# Substitutions in a minibinder against a Bet v I/Major latex protein domain-containing protein

The target is a Bet v I/Major latex protein domain-containing protein.

Target sequence: MGVTGYSFEIESLVAADKMFKASAFDMPVLAPKLIPKVVKSAHVHGDGGVGSIKEFRLTEDMSYTYVKERIDVLDAENFVLKYSLVEGGTLGIELKSLTYQIKVDPSVNGGSVFKVAVELETMDGVEYTHEEINKKKEATVGSYKAIEAYLLSHP

Starting binder sequence: MTRKERLEKFQEETKDLFEKMRELAKEGNEEALEEHMDEIAKTFKNLNDDELIYYAIMASDIALEFARENKEIAKLFSSFISKIFDEIDKR

Structure prediction before any mutation:
Amino acid sequence: MGVTGYSFEIESLVAADKMFKASAFDMPVLAPKLIPKVVKSAHVHGDGGVGSIKEFRLTEDMSYTYVKERIDVLDAENFVLKYSLVEGGTLGIELKSLTYQIKVDPSVNGGSVFKVAVELETMDGVEYTHEEINKKKEATVGSYKAIEAYLLSHP
Amino acid sequence: MTRKERLEKFQEETKDLFEKMRELAKEGNEEALEEHMDEIAKTFKNLNDDELIYYAIMASDIALEFARENKEIAKLFSSFISKIFDEIDKR
Repeated sequence: MGVTGYSFEIESLVAADKMFKASAFDMPVLAPKLIPKVVKSAHVHGDGGVGSIKEFRLTEDMSYTYVKERIDVLDAENFVLKYSLVEGGTLGIELKSLTYQIKVDPSVNGGSVFKVAVELETMDGVEYTHEEINKKKEATVGSYKAIEAYLLSHP
Repeated sequence: MTRKERLEKFQEETKDLFEKMRELAKEGNEEALEEHMDEIAKTFKNLNDDELIYYAIMASDIALEFARENKEIAKLFSSFISKIFDEIDKR
């Protein structure tokens, strides 16, 4: 079975602009603190806008030591962020491509809905099982839930 | 025991703590909820970062379910989660 991605939504009491700011701008600072099981340190190459590269150095619990992600779309008016893996991870080993899309929608009572869609294309002869895709999804959900929990307590 | 197995065991052992937290939040019993949270917070110094993050996520999930329309319950959850991250920040 060829699975080409996954998606999920996180309902939050945190306002949409705060959720978007964290995901679009603050992740290099927040990730080492809030998902220390995965991220050791981070750097931003560029001004943080479109074309900038976010580099995350990963912990020894990971099967690869770093990822570099290029910002493809940054729409602060509509809370849209798109970025792609351009170096590291399993790129060129298991994956031909990996792209994330984030959309944050305001919700009732001042909260938000944080929407994530992940698209991937595997290398020839590589196919992820449904279980493997679910594990990737669960890890991604967990990371953003940790960020959301932090933002809930830090206005 | 592996890091993963330790966390899974911890999650199983702490189910009752969060079940009680959910019930107190559902009832709107602010005094009992705060007492329960204070008791849990006494243990934070003995937890690793994985366990502390797990507590924050569980508390945030319960807050979403019950604190949306109850400002006093929401304040208790915000305070509890803040104490978790205060502990992480000390390390």

All structures and effects on binding described here are computed predictions, not measurements.

## I81H

I81H is disfavored by the calculation relative to the starting design, which serves as the first parent. Ile81, in the binder's fourth helix, rests against target Ser153. With histidine there, the complex cannot be modelled reliably, so the new contacts are unknown. A flat, polar ring may be a poor replacement for an aliphatic side chain at this site.

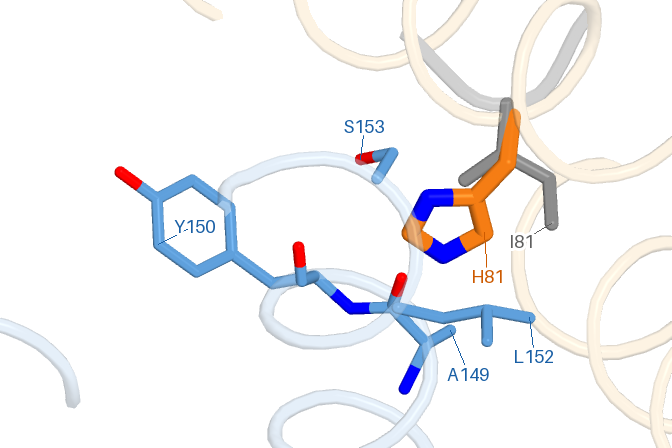
I81H, laid onto the parent's pose near target Ala149, Tyr150, Leu152 and Ser153, with the old side chain in gray, the new one in orange and target residues in blue. Only one of the repeated predictions is pictured each time, with dashes for its possible hydrogen bonds; only those that persist from model to model count as bonds in the text.

## A56G/I81V

Predicted affinity falls with A56G/I81V. In the parent, Ala56 of the binder's third helix grazes target Ala149, while Ile81 meets target Ser153. The variant has no well-defined binding geometry. Each substitution removes a carbon, and glycine also tends to destabilize helices, so either could be responsible.

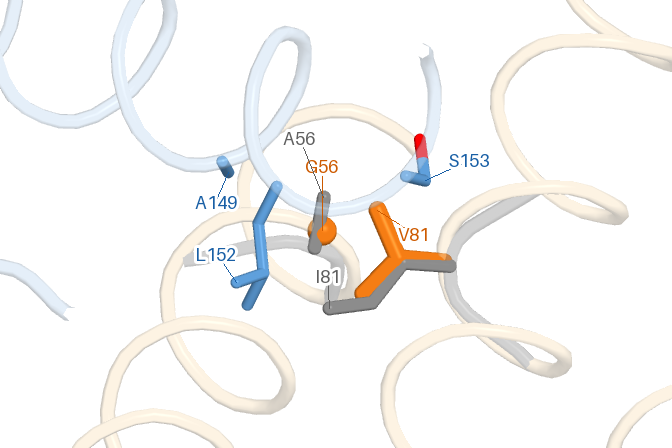
A56G/I81V, laid onto the parent's pose, with target Ala149, Leu152 and Ser153.

## I88Y

The predicted effect of I88Y is negative. Binder Ile88, in the fourth helix, makes only marginal contact with target Lys33, and the position of the tyrosine variant on the target is uncertain. So light a contact does not explain the loss, although the larger ring may be hard to accommodate.

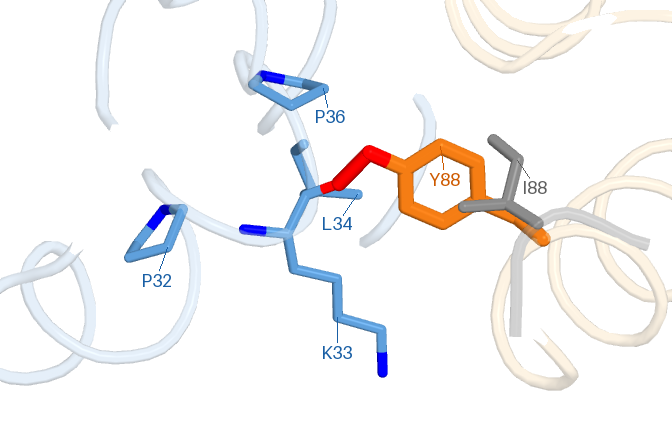
I88Y with target Pro32, Lys33, Leu34 and Pro36.

## L64V/S78R

With L64V/S78R, predicted affinity rises sharply, and this variant becomes the parent. Leu64, in the binder's third helix, lies against target Glu11, Ser12 and Leu13; the shorter valine retains Glu11 and Ser12. In the binder's fourth helix, Ser78 only brushes target Leu152 and Ser153, whereas Arg78 lies along Leu152 and forms a hydrogen bond to its backbone.

Arginine suits such a site because its long aliphatic stem can cover a hydrophobic residue while its tip donates hydrogen bonds. That is a plausible source of the gain, but the valine may also fit better, and the two substitutions are not separated.

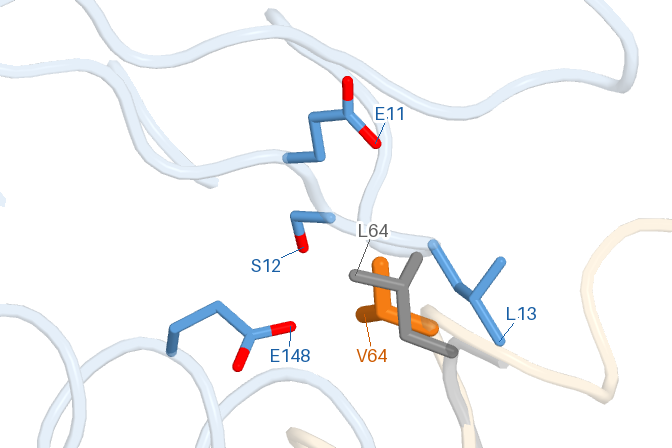
L64V with target Glu11, Ser12, Leu13 and Glu148.

## I53L

The calculation disfavors I53L. In the binder's third helix, Ile53 contacts target Leu34, but its isomer leucine contacts target Ala146 instead. The salt bridge from binder Asp89 to target Lys33 also disappears. One like-charge pairing replaces another, as binder Arg3 approaches target Lys37 and binder Lys4 leaves target Lys135. Side-chain branching seems to matter here, perhaps because it sets how the binder sits against the segment around target Leu34.

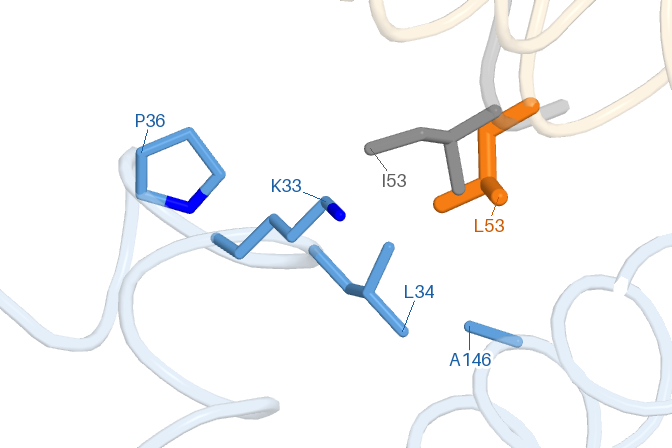
I53L with target Lys33, Leu34, Pro36 and Ala146.

## R68N/E69W

R68N/E69W has a large negative predicted effect. Both positions lie in a binder loop. Arg68 forms a salt bridge with target Glu11 and leans on target Leu13, while the shorter, neutral asparagine does neither and just reaches target Asn109. Binder Glu69 lightly touches Asn109, and tryptophan finds no stable partner. A new contact between binder Asp50 and target Lys37 does not compensate. Losing the arginine's interactions is a likely cost, though the tryptophan may add to it.

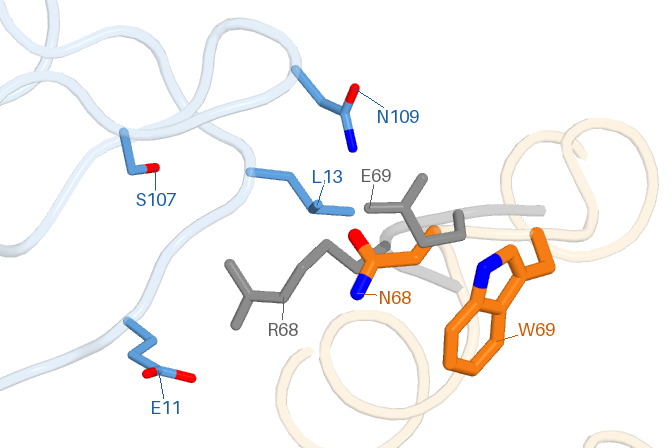
R68N/E69W with target Glu11, Leu13, Ser107 and Asn109.

## I57V/F85H

Predicted affinity falls steeply for I57V/F85H. Ile57, in the binder's third helix, sits against target Lys145 and Ala146. Phe85, in the fourth, nestles among target Leu34, Ala149, Tyr150 and His154. No dependable model of the complex emerges for the variant. Valine offers less nonpolar surface, and histidine brings polar nitrogens into a largely hydrophobic site, so both could weaken the packing.

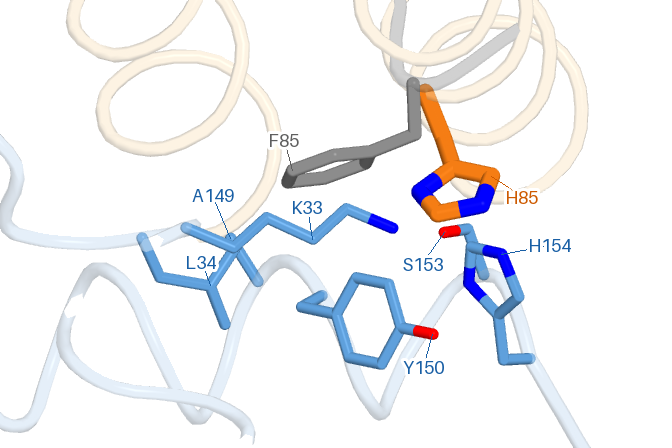
F85H, laid onto the parent's pose, with target Lys33, Leu34, Ala149, Tyr150, Ser153 and His154.

## E69Y/D89Q

E69Y/D89Q is strongly disfavored by the calculation. In the parent, loop residue Glu69 skims target Asn109, and Asp89, in the fourth helix, pairs with target Lys33. The variant's placement is unresolved, but neutral glutamine cannot preserve that salt bridge. Both substitutions remove a negative charge, and their individual costs are unknown.

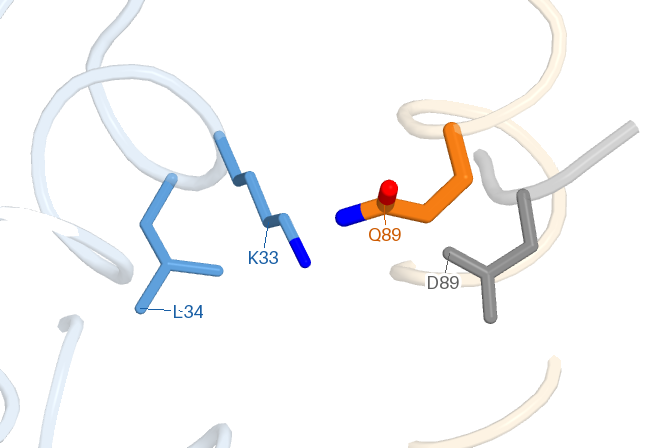
D89Q with target Lys33 and Leu34.

## L7A/E69I

For L7A/E69I, the predicted effect is strongly negative. Leu7, in the binder's first helix, and Glu69 have only glancing contacts, with target Lys37 and Asn109 respectively. Neither replacement engages the target consistently. These small changes do not account for so large a loss. Leu7 may support the binder's own fold, or the binder loop may tolerate a hydrophobic residue at position 69 poorly.

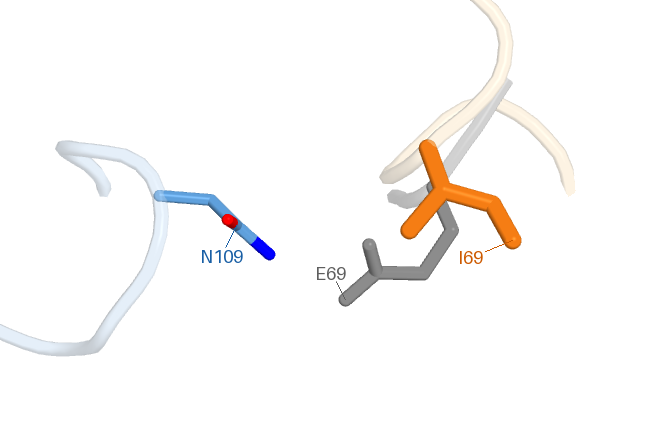
E69I with target Asn109.

## I57L

I57L alone makes predicted affinity fall substantially. Binder Ile57 fits against target Lys145 and Ala146, and with leucine the binding mode becomes uncertain. Because the two side chains have the same size and similar hydrophobicity, the result suggests a need for isoleucine's particular shape, with its branch next to the backbone.

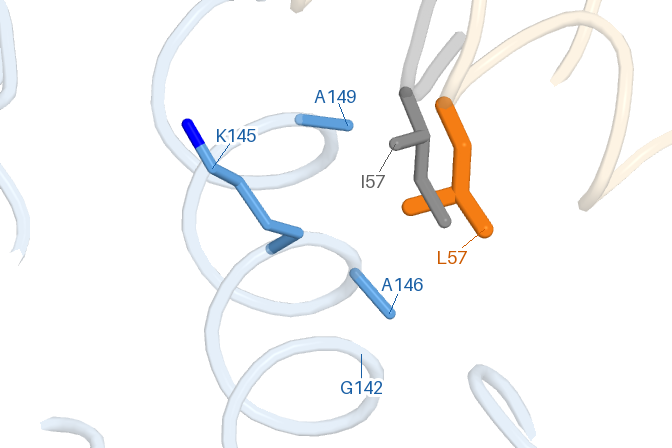
I57L with target Gly142, Lys145, Ala146 and Ala149.

## R68E

The charge reversal R68E is disfavored by the calculation. Glutamate in the binder loop keeps the contact with target Leu13 and gains packing and a hydrogen bond with target Asn109, but the salt bridge to target Glu11 is gone. Binder Lys4 also moves away from the like-charged target Lys135. Since these apparent benefits fall short, a positive charge facing Glu11 is probably worth more, which is also consistent with R68N/E69W.

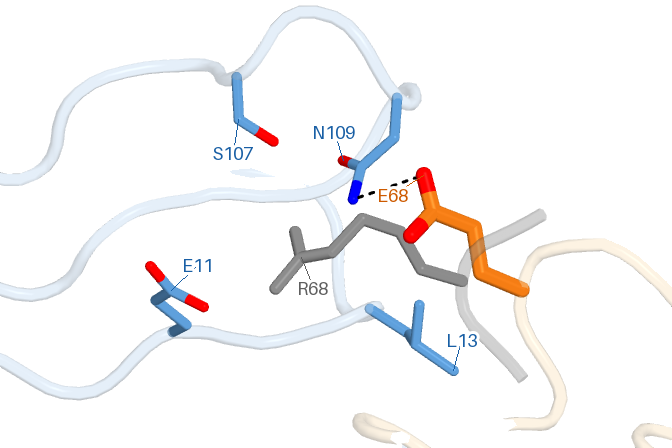
R68E with target Glu11, Leu13, Ser107 and Asn109.

## I81S

A large fall in predicted affinity follows I81S. Serine is small and polar and lacks most of the surface that binder Ile81 presents to target Ser153, and the variant cannot be placed with confidence. Together with the histidine and valine variants, this points to a preference for a full-sized aliphatic side chain, even though the target partner is polar.

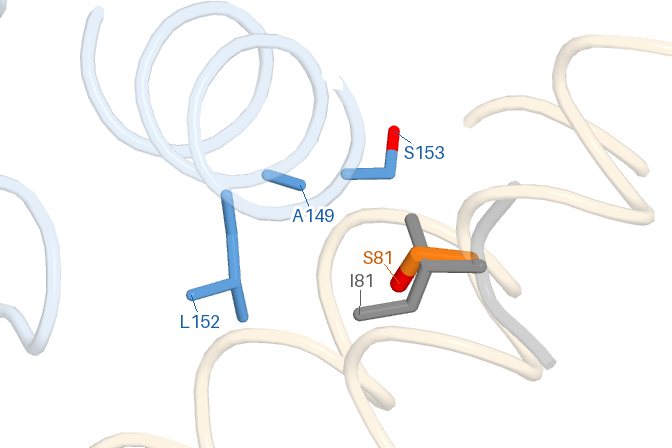
I81S, laid onto the parent's pose, with target Ala149, Leu152 and Ser153.

## R78D

The calculation heavily disfavors R78D. Binder Arg78 covers target Leu152 and hydrogen-bonds to its backbone, whereas the aspartate variant yields no trustworthy arrangement of the two chains. Aspartate has little nonpolar surface to offer a leucine, and its negative charge may be unwelcome near the backbone carbonyls at the end of this target helix.

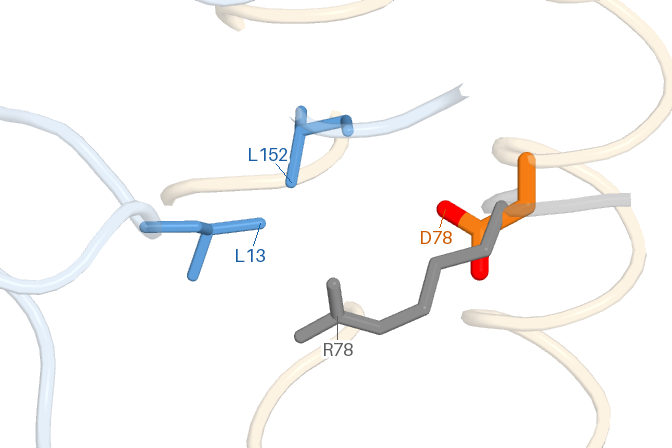
R78D with target Leu13 and Leu152.

## R3W/R78I

Predicted affinity is essentially unchanged by R3W/R78I, and the parent is retained. Arg3, in the binder's first helix, contacts target Lys37 and forms a salt bridge with target Asp61; tryptophan keeps only a faint contact with Lys37. Binder Ile78 still rests on target Leu152, without the hydrogen bond. Elsewhere, binder Asp50 gains contact with Lys37, and binder Ala67 takes over from Arg68 against target Leu13.

Neither the salt bridge nor the hydrogen bond appears indispensable, although gains and losses may cancel. Set beside R78D, the result suggests that covering Leu152 with nonpolar atoms is a main role of binder position 78.

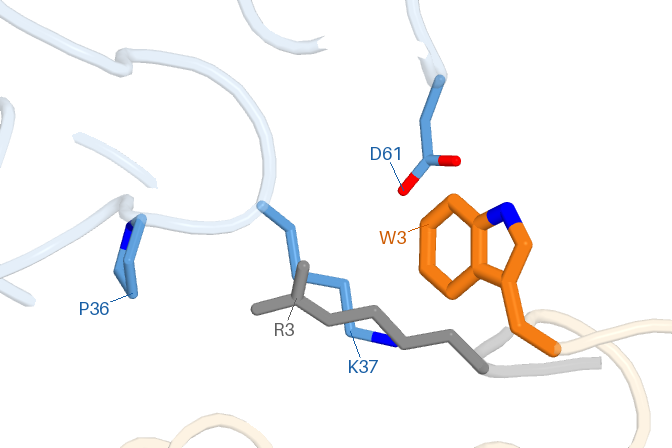
R3W with target Pro36, Lys37 and Asp61.

## I57D

I57D has a strongly negative predicted effect. The contacts of binder Ile57 with target Lys145 and Ala146 give way to an ill-defined complex. Although aspartate could in principle pair with the lysine, it removes the nonpolar surface and would be costly to bury. With the leucine and valine variants, this suggests that the site needs both the hydrophobicity and the shape of isoleucine.

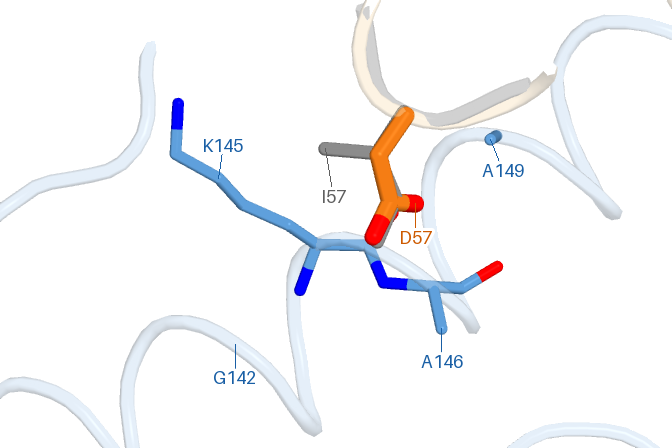
I57D with target Gly142, Lys145, Ala146 and Ala149.

## S60A

S60A is favored by the calculation and is carried forward in the new parent. Ser60, in the binder's third helix, hydrogen-bonds to target Glu148 and contacts target Ala149. Alanine gives up the bond and keeps the packing. A hydroxyl must shed water to enter an interface, and its hydrogen bond may not repay that cost here. A methyl group is a natural match for Ala149, and alanine also stabilizes helices better than serine does.

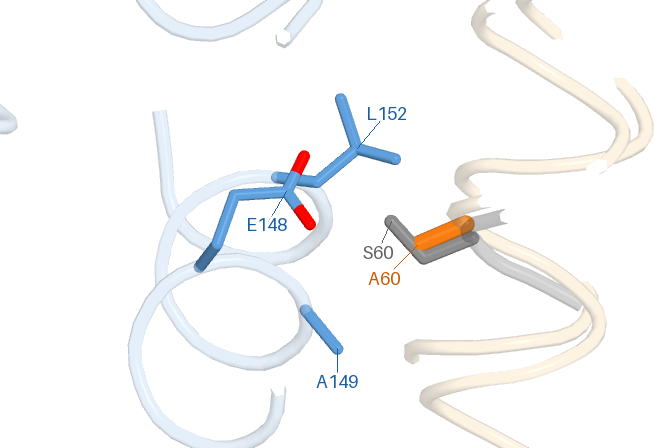
S60A with target Glu148, Ala149 and Leu152.

## A63H

Predicted affinity falls with A63H. Ala63, in the binder's third helix, lies just within reach of target Leu13 and Leu152. Histidine makes fuller contact with Leu13, and binder Ile88 settles against target Lys33. However, binder Val64 loses target Glu11 and Ser12, and the salt bridge from binder Arg68 to Glu11 breaks. The bulkier ring probably holds this part of the binder away from the target strand.

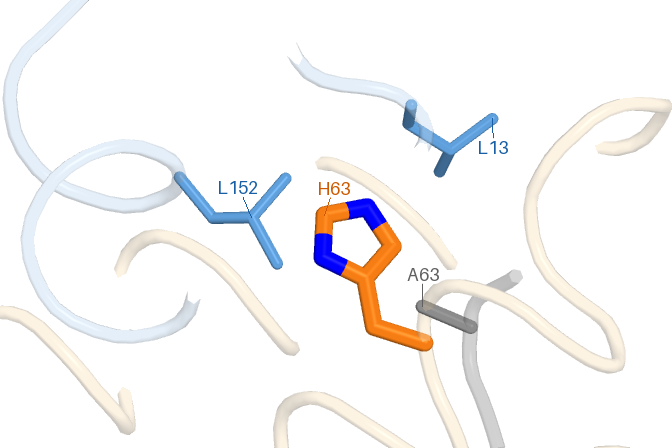
A63H with target Leu13 and Leu152.

## Final design and target preferences

The best design overall carries S60A/L64V/S78R. Its interface is modelled with confidence, and its predicted affinity is far above that of the starting design.

Final binder sequence: MTRKERLEKFQEETKDLFEKMRELAKEGNEEALEEHMDEIAKTFKNLNDDELIYYAIMAADIAVEFARENKEIAKLFRSFISKIFDEIDKR

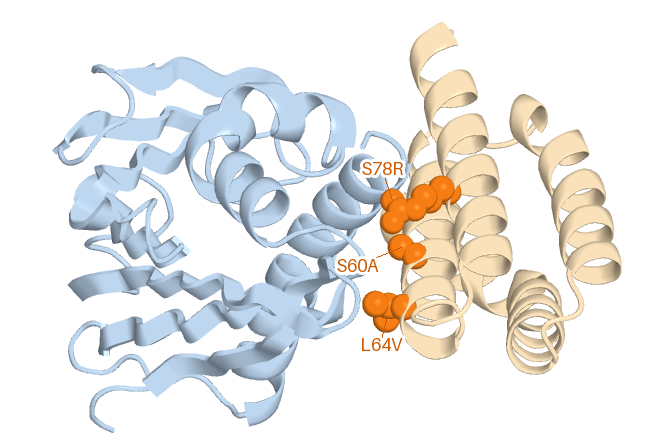
The final complex, with the target in pale blue, the binder in pale orange and the side chains that differ from the start as orange spheres.

The predictions favor nonpolar packing from the binder's third and fourth helices onto the target helix spanning Lys145 to Ser153 and onto nearby target Leu34. Isoleucine is preferred at binder positions 53, 57 and 81, and even its isomer leucine is disfavored at 53 and 57. Binder Phe85 fills the site among target Leu34, Ala149, Tyr150 and His154, though it is only varied in combination. Binder position 78 appears to need enough aliphatic surface to cover target Leu152, as arginine and isoleucine provide. Alanine is favored at binder positions 60 and 63, and valine at 64 is compatible with the best predicted binding.

Around this core, the predictions favor a positive charge at binder position 68, facing target Glu11. The final model also pairs binder Asp61 with target Lys145 and binder Asp89 with target Lys33, although neither binder residue is substituted alone. The calculation argues against aspartate at binder positions 57 and 78, serine or histidine at 81, and bulky rings at 63 and 88. Hydrophobic replacements for binder Glu69 also warrant caution, since every variant carrying one is strongly disfavored, albeit always with a second substitution.